A minibinder against a PqqD family peptide modification chaperone

We began with a 65-residue minibinder lying across the PqqD family peptide modification chaperone of Niveispirillum sp. SYP-B3756. Every structure and every effect on binding described here was computed, and none was measured.

Target: MFLLQTGAIMTITSETRISQASPPPLFSEVDDEVVMLDVISGCYYNLDPVGSDIWKRLQNVMSVGELCAALQRDYNADAETIQHDVIPWLDQMLERDLIIIIN

Starting binder: KLPFPFRYGNGKINVLEIDPEEFEDNDEDEDEIRAKVLQYYAARGMDEEKAEKFVDKVIELIKAQ

The two are predicted to dock like this:
């Protein structure tokens, strides 16, 4: 049994550190939307423009709190609202192994 | 600033399973993949001209393997 295949129960908080998977899937863009192909799973992914923005920011490791603060600078919402809305999206990305938790 | 849209119809992650074992570098497999991706986007209401851009990009990614 490989540790990478066993899910640890993780609760995402503002302190959770995340990044794109390493290595990330092959990806490109169409009209500000990221498209990805995960050759291992055979899954094609297409993120909408806001999800694409977030995914590209995650080229560098950051905490969820740092991500939401950065988003607040570019979007009209407070950081707490952004965090509440972003966490379910981060859960989906983690579930598909498109992003990873660091540390 | 743009409004943060995750609460209403946003944050979509479109997922399509394309079995890589079905991929061979030939015209018949490429045509089948193109049709599958076009149908996927058509079922979701995407305009055909826009969908063709995504289809072309998917084929590019597959060939980059």
């Amino acid at each position: 049994m490989f540790l990478l295949q066993t899910g640890a129960i993780m609760t995402i908080t503002s302190e959770t550190r995340i990044s794109q998977a390493s290595p990330p899937p092959l990806f490109s863009e169409v009209d500000d939307e990221v498209v990805m192909l995960d050759v291992i799973s055979g899954c094609y992914y297409n993120l909408d423009p806001v999800g694409s923005d977030i995914w590209k920011r995650l080229q560098n490791v950051m905490s969820v709190g740092e991500l939401c603060a950065a988003l607040q600078r570019d979007y009209n919402a407070d950081a707490e609202t952004i965090q509440h809305d972003v966490i379910p999206w981060l859960d989906q990305m983690l579930e598909r192994d498109l992003i990873i938790i660091i540390n | 600033k743009l409004p943060f849209p995750f609460r209403y119809g946003n944050g979509k992650i479109n997922v399509l399973e394309i079995d890589p074992e079905e991929f061979e570098d030939n015209d018949e497999d490429e045509d089948e993949i193109r049709a599958k991706v076009l149908q996927y986007y058509a079922a979701r209401g995407m305009d055909e001209e826009k969908a063709e851009k995504f289809v072309d990009k998917v084929i590019e990614l597959i060939k980059a393997q």

The binder held on in three places. Its N-terminal loop laid F4 and F6 against the target's helices, around V50, V86 and W89. Its first strand paired with the target's strand at Y44 and N46, with the binder's I13 resting beside the target's W89. Its second helix covered the target's sheet near V30, V35 and L37. All mutations were in the binder, and each trial was compared with the best design so far, which we call the reference.

Trial 1. Binding after K1N/F4L/R44N/I62V was predicted to be far weaker. F4 had nestled among the target's V50, L71, Y75, I82, D85 and V86, whereas leucine found no steady contact. N1 lost lysine's hydrogen bond to the target's Q72 backbone. Position 44 stayed off the interface, and V62 still met the target's L37. The loop's loosened grip was the likely cause, though no single mutation could be blamed.

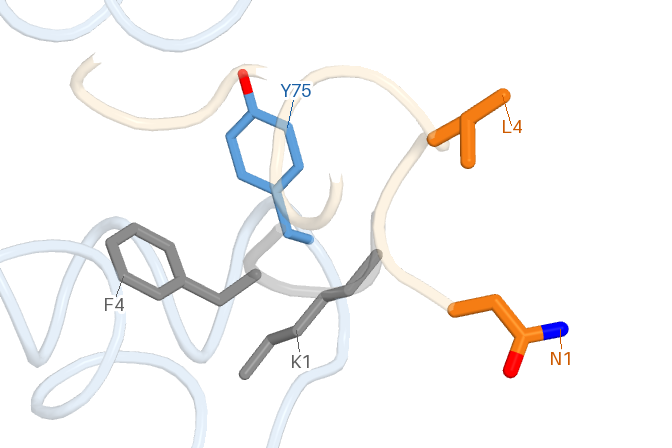
F4L and K1N near the target's Y75, with the old binder laid onto the new pose, old side chains gray, new ones orange and target residues blue. Each close-up shows one of several predicted models, with close polar atoms joined by dashes; only those that persist from model to model count as bonds in the text.

Trial 2. Binding with Y41H/K53R improved in the prediction, and this became the reference. The smaller histidine kept a hydrogen bond to the target's Y44 and lay against N46 instead of bonding to it. R53 preserved the salt bridge to the target's D31 but left V30. Elsewhere, the binder's F23 gained contact with the target's L37 and V39. These exchanges offered no clear explanation for the gain.

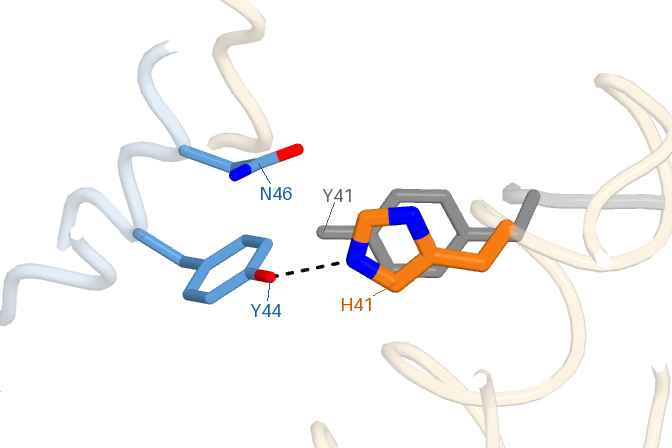
Y41H with the target's Y44 and N46.

Trial 3. Next came L2P/N14R, with a predicted gain of affinity. P2 kept the backbone hydrogen bond to the target's N76 and added contact with Y75, perhaps also stiffening the loop. On the strand, R14 retained asparagine's bonds to the target's N46 and reached E33 to form a salt bridge. Either could have helped, and both joined the reference.

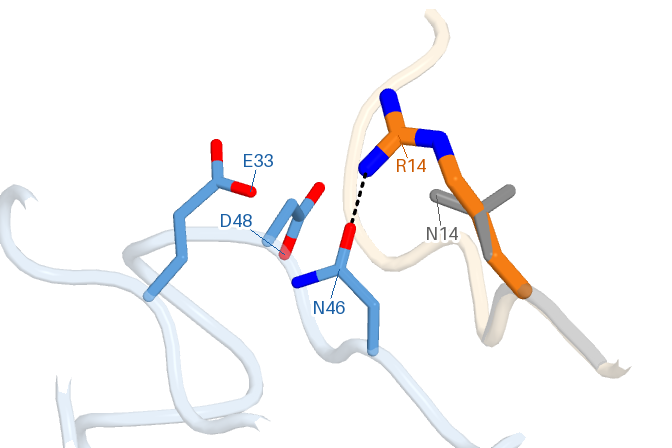
N14R with the target's E33, N46 and D48.

Trial 4. Binding after K50A/R53Q was computed to be weaker. In the reference, the binder's K50 and R53 formed salt bridges from the second helix to the target's E33 and D31. Alanine made no lasting contact, and glutamine only grazed the target. This acidic edge appeared to favor positive partners.

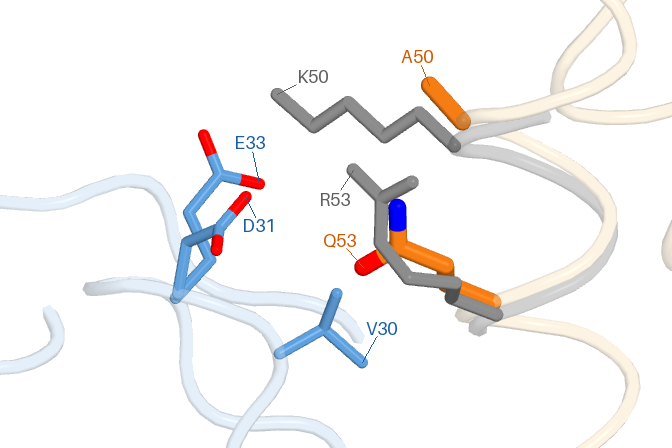
R53Q and K50A with the target's V30, D31 and E33.

Trial 5. Predicted binding with K1R/F23L held about level, so the reference stood. R1 kept the hydrogen bond to the target's Q72 backbone and added another to Y75. L23, in the loop after the strand, covered the target's L37, V39 and G42 as phenylalanine had, suggesting that an aliphatic side chain could do that job.

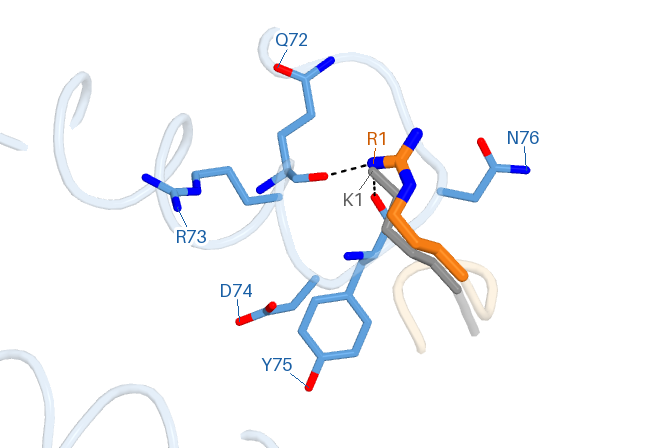
K1R with the target's Q72 through N76.

Trial 6. For R14F/F23H, the prediction was a loss of affinity. F14 kept the backbone pairing with the target's N46 but gave up the side-chain hydrogen bond and the bridge to E33. The more polar H23 came away from the target's greasy L37 and V39. Either loss might have mattered.

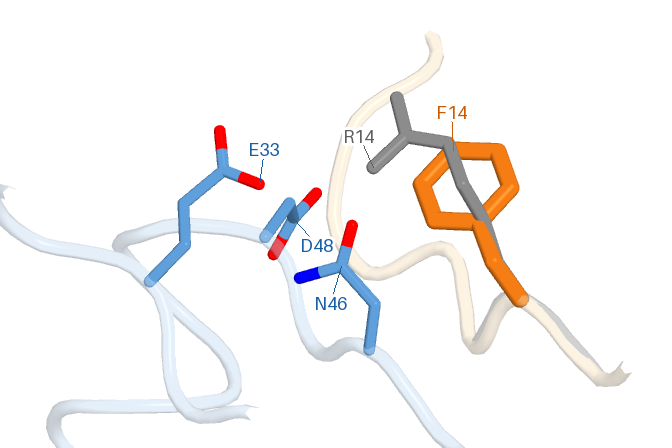
R14F with the target's E33, N46 and D48.

Trial 7. Binding after F4Y/K57E was expected to be weaker. Y4 hydrogen-bonded to the target's D85 but left V50, L71 and V86, and the binder's R7 lost its salt bridge to D85. E57 kept lysine's contacts on the sheet and added a hydrogen bond to the target's S28. The new bonds apparently did not repay the lost nonpolar packing.

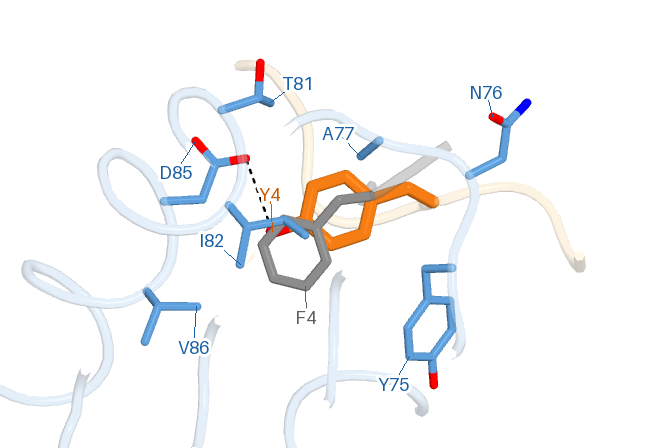
F4Y with target residues including Y75, I82, D85 and V86.

Trial 8. Binding with R14E/L16E worsened greatly in the model. Both strand positions kept their backbone pairing, but E14 lost the bridge to the target's E33, and E16 lost leucine's contact with the Y44 ring. The binder's I13 also slipped off the target's W89. Adding negative charge near an already acidic surface probably caused repulsion.

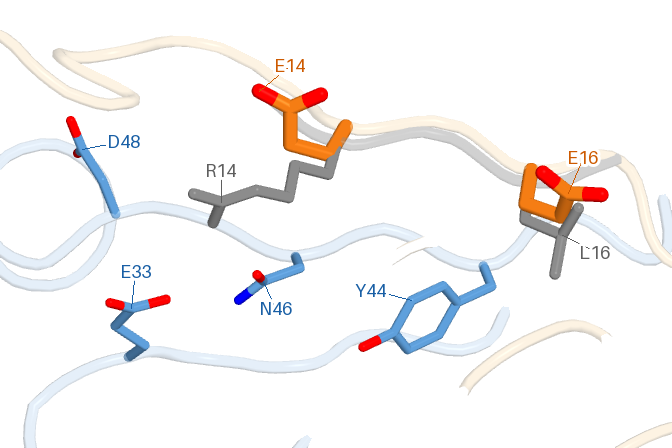
R14E and L16E with the target's E33, Y44, N46 and D48.

Trial 9. With F6W/R14W, we saw essentially no change in predicted affinity and kept the reference. W6 retained all of phenylalanine's partners, reached the target's G51 and hydrogen-bonded to D48. However, W14 lost the bridge to the target's E33, and the binder's R7 lost its bridge to D85. Gains and losses may have cancelled, and arginine at 14 was evidently not indispensable.

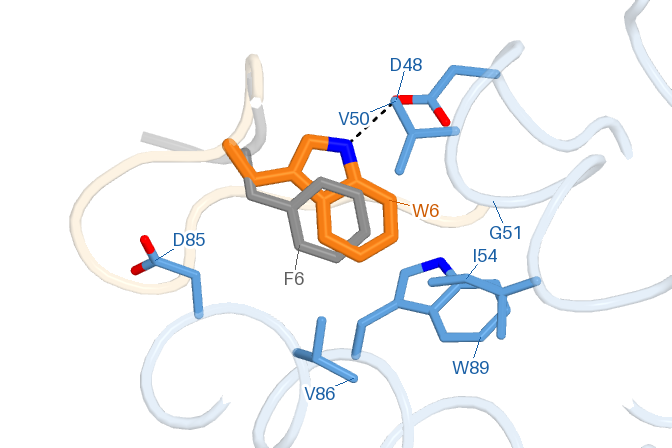
F6W with target residues including D48, V50, G51 and W89.

Trial 10. Binding after P2V/I13H was predicted to be far weaker. I13 had sat among the target's L47, W89, Q92 and M93, while histidine made no stable contact, plausibly being too polar and the wrong shape. V2 also lost proline's hold on the target's Y75 and N76, so two anchors went together.

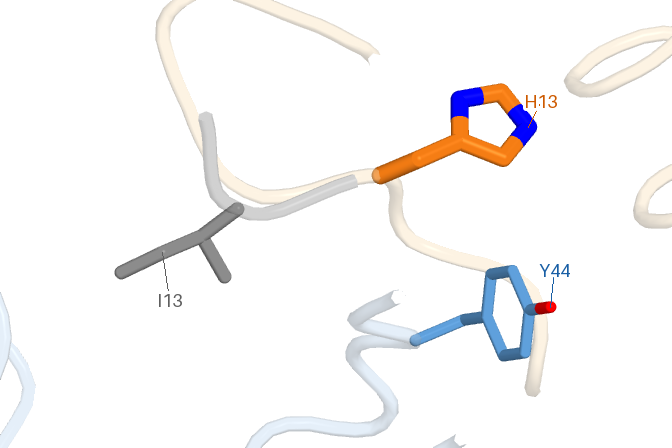
I13H and the target's Y44, with the old binder laid onto the new pose.

Trial 11. Computed binding with K1R/G11S worsened. R1 made the same contacts as lysine. G11 had bonded through its backbone to the target's D48 and W89, but serine only brushed D48, and the binder's neighboring K12 lost a hydrogen bond too. Since K1R had been tolerated in trial 5, suspicion fell on serine, which may not fit a backbone shape open to glycine.

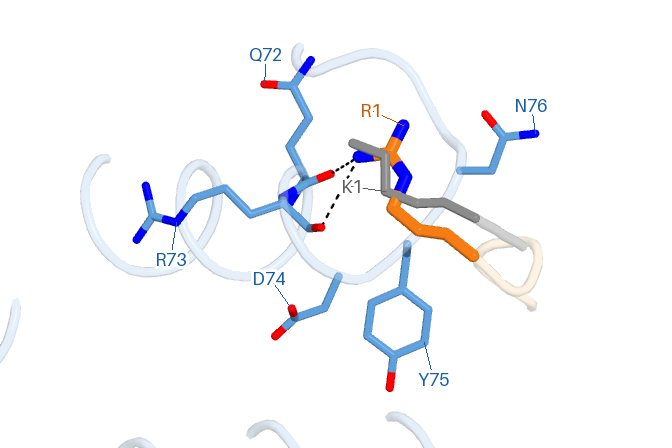
K1R with the target's Q72 through N76.

Trial 12. Then came R53I/F54N, with a predicted loss of affinity. I53 exchanged the salt bridge to the target's D31 for contact with V30. F54 had spanned the target's V30, E33, V35 and N46; the shorter asparagine touched V35 and hydrogen-bonded to Y44. Lost charge and lost coverage could both have contributed.

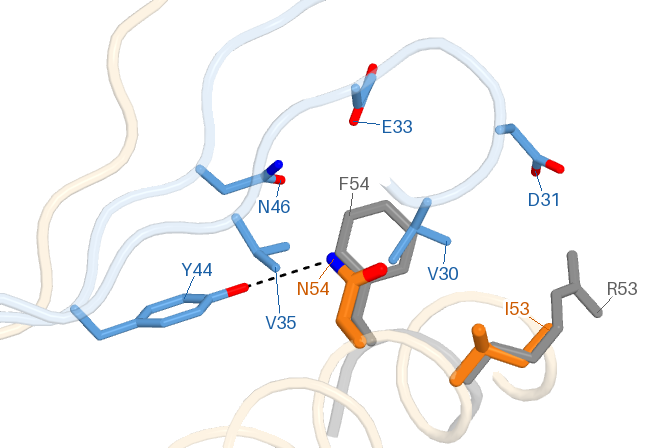
F54N and R53I with the target's V30, D31, E33, V35, Y44 and N46.

Trial 13. Binding after F4I/F6Y was modelled as weaker. I4 kept only the target's Y75. Y6 left the target's V50, I54, V86 and W89 and hydrogen-bonded to D85. As in trial 7, a tyrosine found that acid while abandoning nonpolar partners, suggesting that a hydroxyl suited this groove poorly.

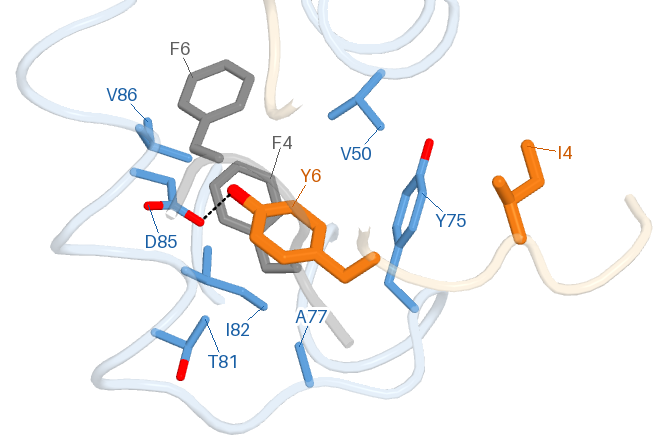
F4I and F6Y with target residues including V50, Y75, D85 and V86, the old binder laid onto the new pose.

Trial 14. Binding with P5A/V15L/E17Q/F54N declined in the prediction. A5 lost proline's contacts with the target's V50 and Y75. On the strand, L15 traded the target's R96 for C43, and Q17 replaced a salt bridge to R96 with a hydrogen bond to the S41 backbone. N54 again formed hydrogen bonds but covered less surface. The cost could not be divided among them.

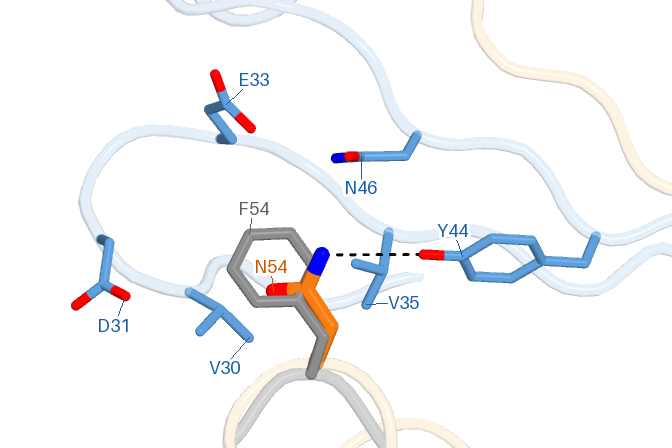
F54N with the target's V30, D31, E33, V35, Y44 and N46.

Trial 15. For H41N/L61E, the predicted outcome was a large loss of affinity. N41 kept the hydrogen bond to the target's Y44 but lost the ring's packing on Y44 and N46. E61 bonded to the target's S28 and left L37, while remaining against L26 and F27. Placing a charge on that hydrophobic patch was probably costly.

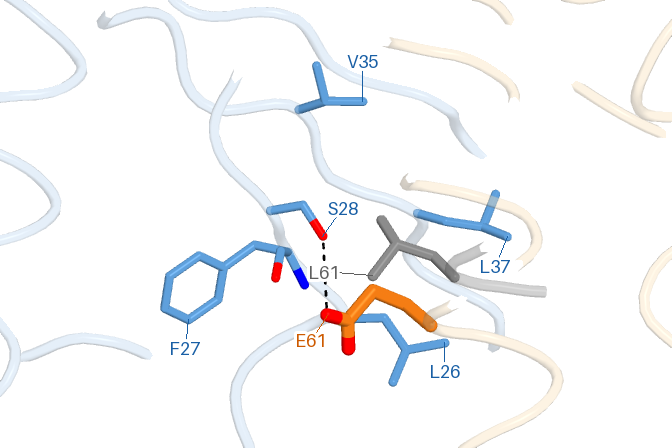
L61E with the target's L26, F27, S28, V35 and L37.

Trial 16. Binding after F4L/F23Y was expected to be weaker. L4 touched only the target's A77 and I82, again failing to fill phenylalanine's place. Y23 lost the target's L37, V39 and G42, as histidine had, hinting that this position disliked polar groups.

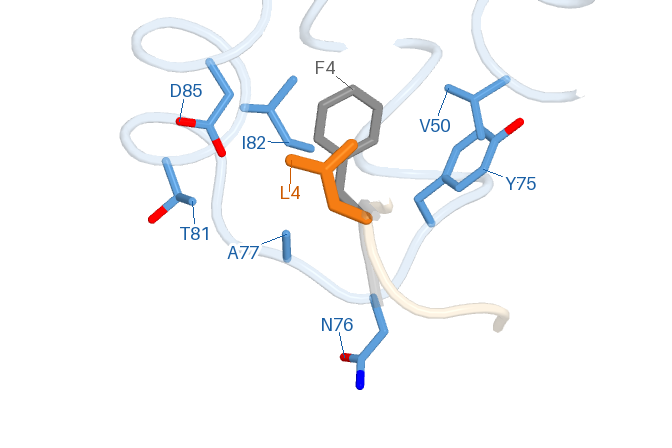
F4L with target residues including V50, Y75, A77 and I82.

Trial 17. Predicted binding with K1R/I18L/F23L/F54K improved, giving a new reference. K54 kept all of phenylalanine's partners and formed a salt bridge to the target's E33, while the binder's K50 lost its own. Unlike asparagine, lysine presumably had the length to cover the surface. L18 kept the backbone bond to the target's G42, R1 again bonded to Q72 and Y75, and L23 touched V39 and G42. Because K1R/F23L alone had been neutral, the gain pointed to I18L, F54K or the combination.

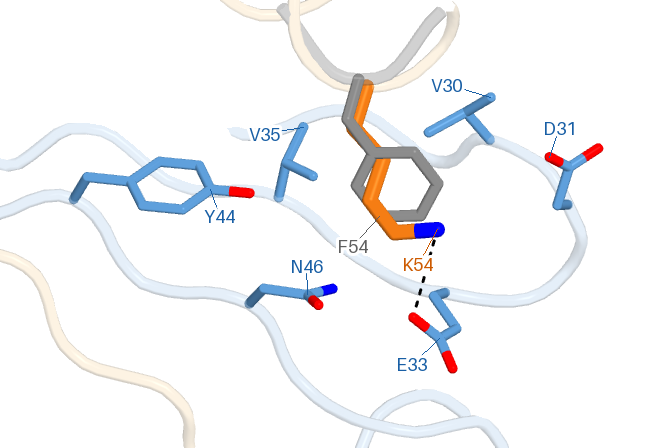
F54K with the target's V30, D31, E33, V35, Y44 and N46.

That design was the best overall, carrying K1R/L2P/N14R/I18L/F23L/Y41H/K53R/F54K. It was predicted to bind far better than the start, with a confidently modelled interface.

Final binder: RPPFPFRYGNGKIRVLELDPEELEDNDEDEDEIRAKVLQYHAARGMDEEKAERKVDKVIELIKAQ

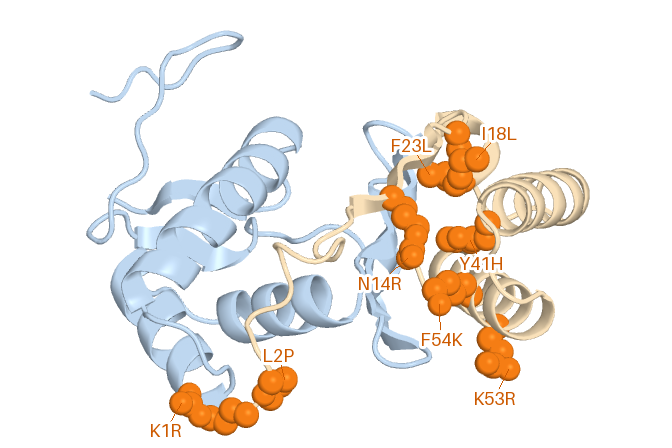
The final complex, with the target pale blue, the binder pale orange and side chains that differ from the start as orange spheres.

So what did this target want? With the caution that mutations always came in groups, the predictions favored a nonpolar core to the interface. Against the target's helices, that meant phenylalanine at binder position 4, phenylalanine or possibly tryptophan at 6, and isoleucine at 13. The surrounding loop did best with lysine or arginine at 1, prolines at 2 and 5, and glycine at 11. The strand paired with the target's Y44 and N46, supported by the binder's L16 and H41, while hydrophobic residues at 23 and 61 covered the target's sheet and adjoining loop.

Near the target's D31 and E33, the predictions favored long, positive side chains at binder positions 14, 53 and 54. They disfavored designs with acids at 14, 16 or 61, tyrosine at 4 or 6, aliphatic residues at 4, polar rings at 13 or 23, or asparagine at 54. A new hydrogen bond was generally a poor trade for lost nonpolar packing.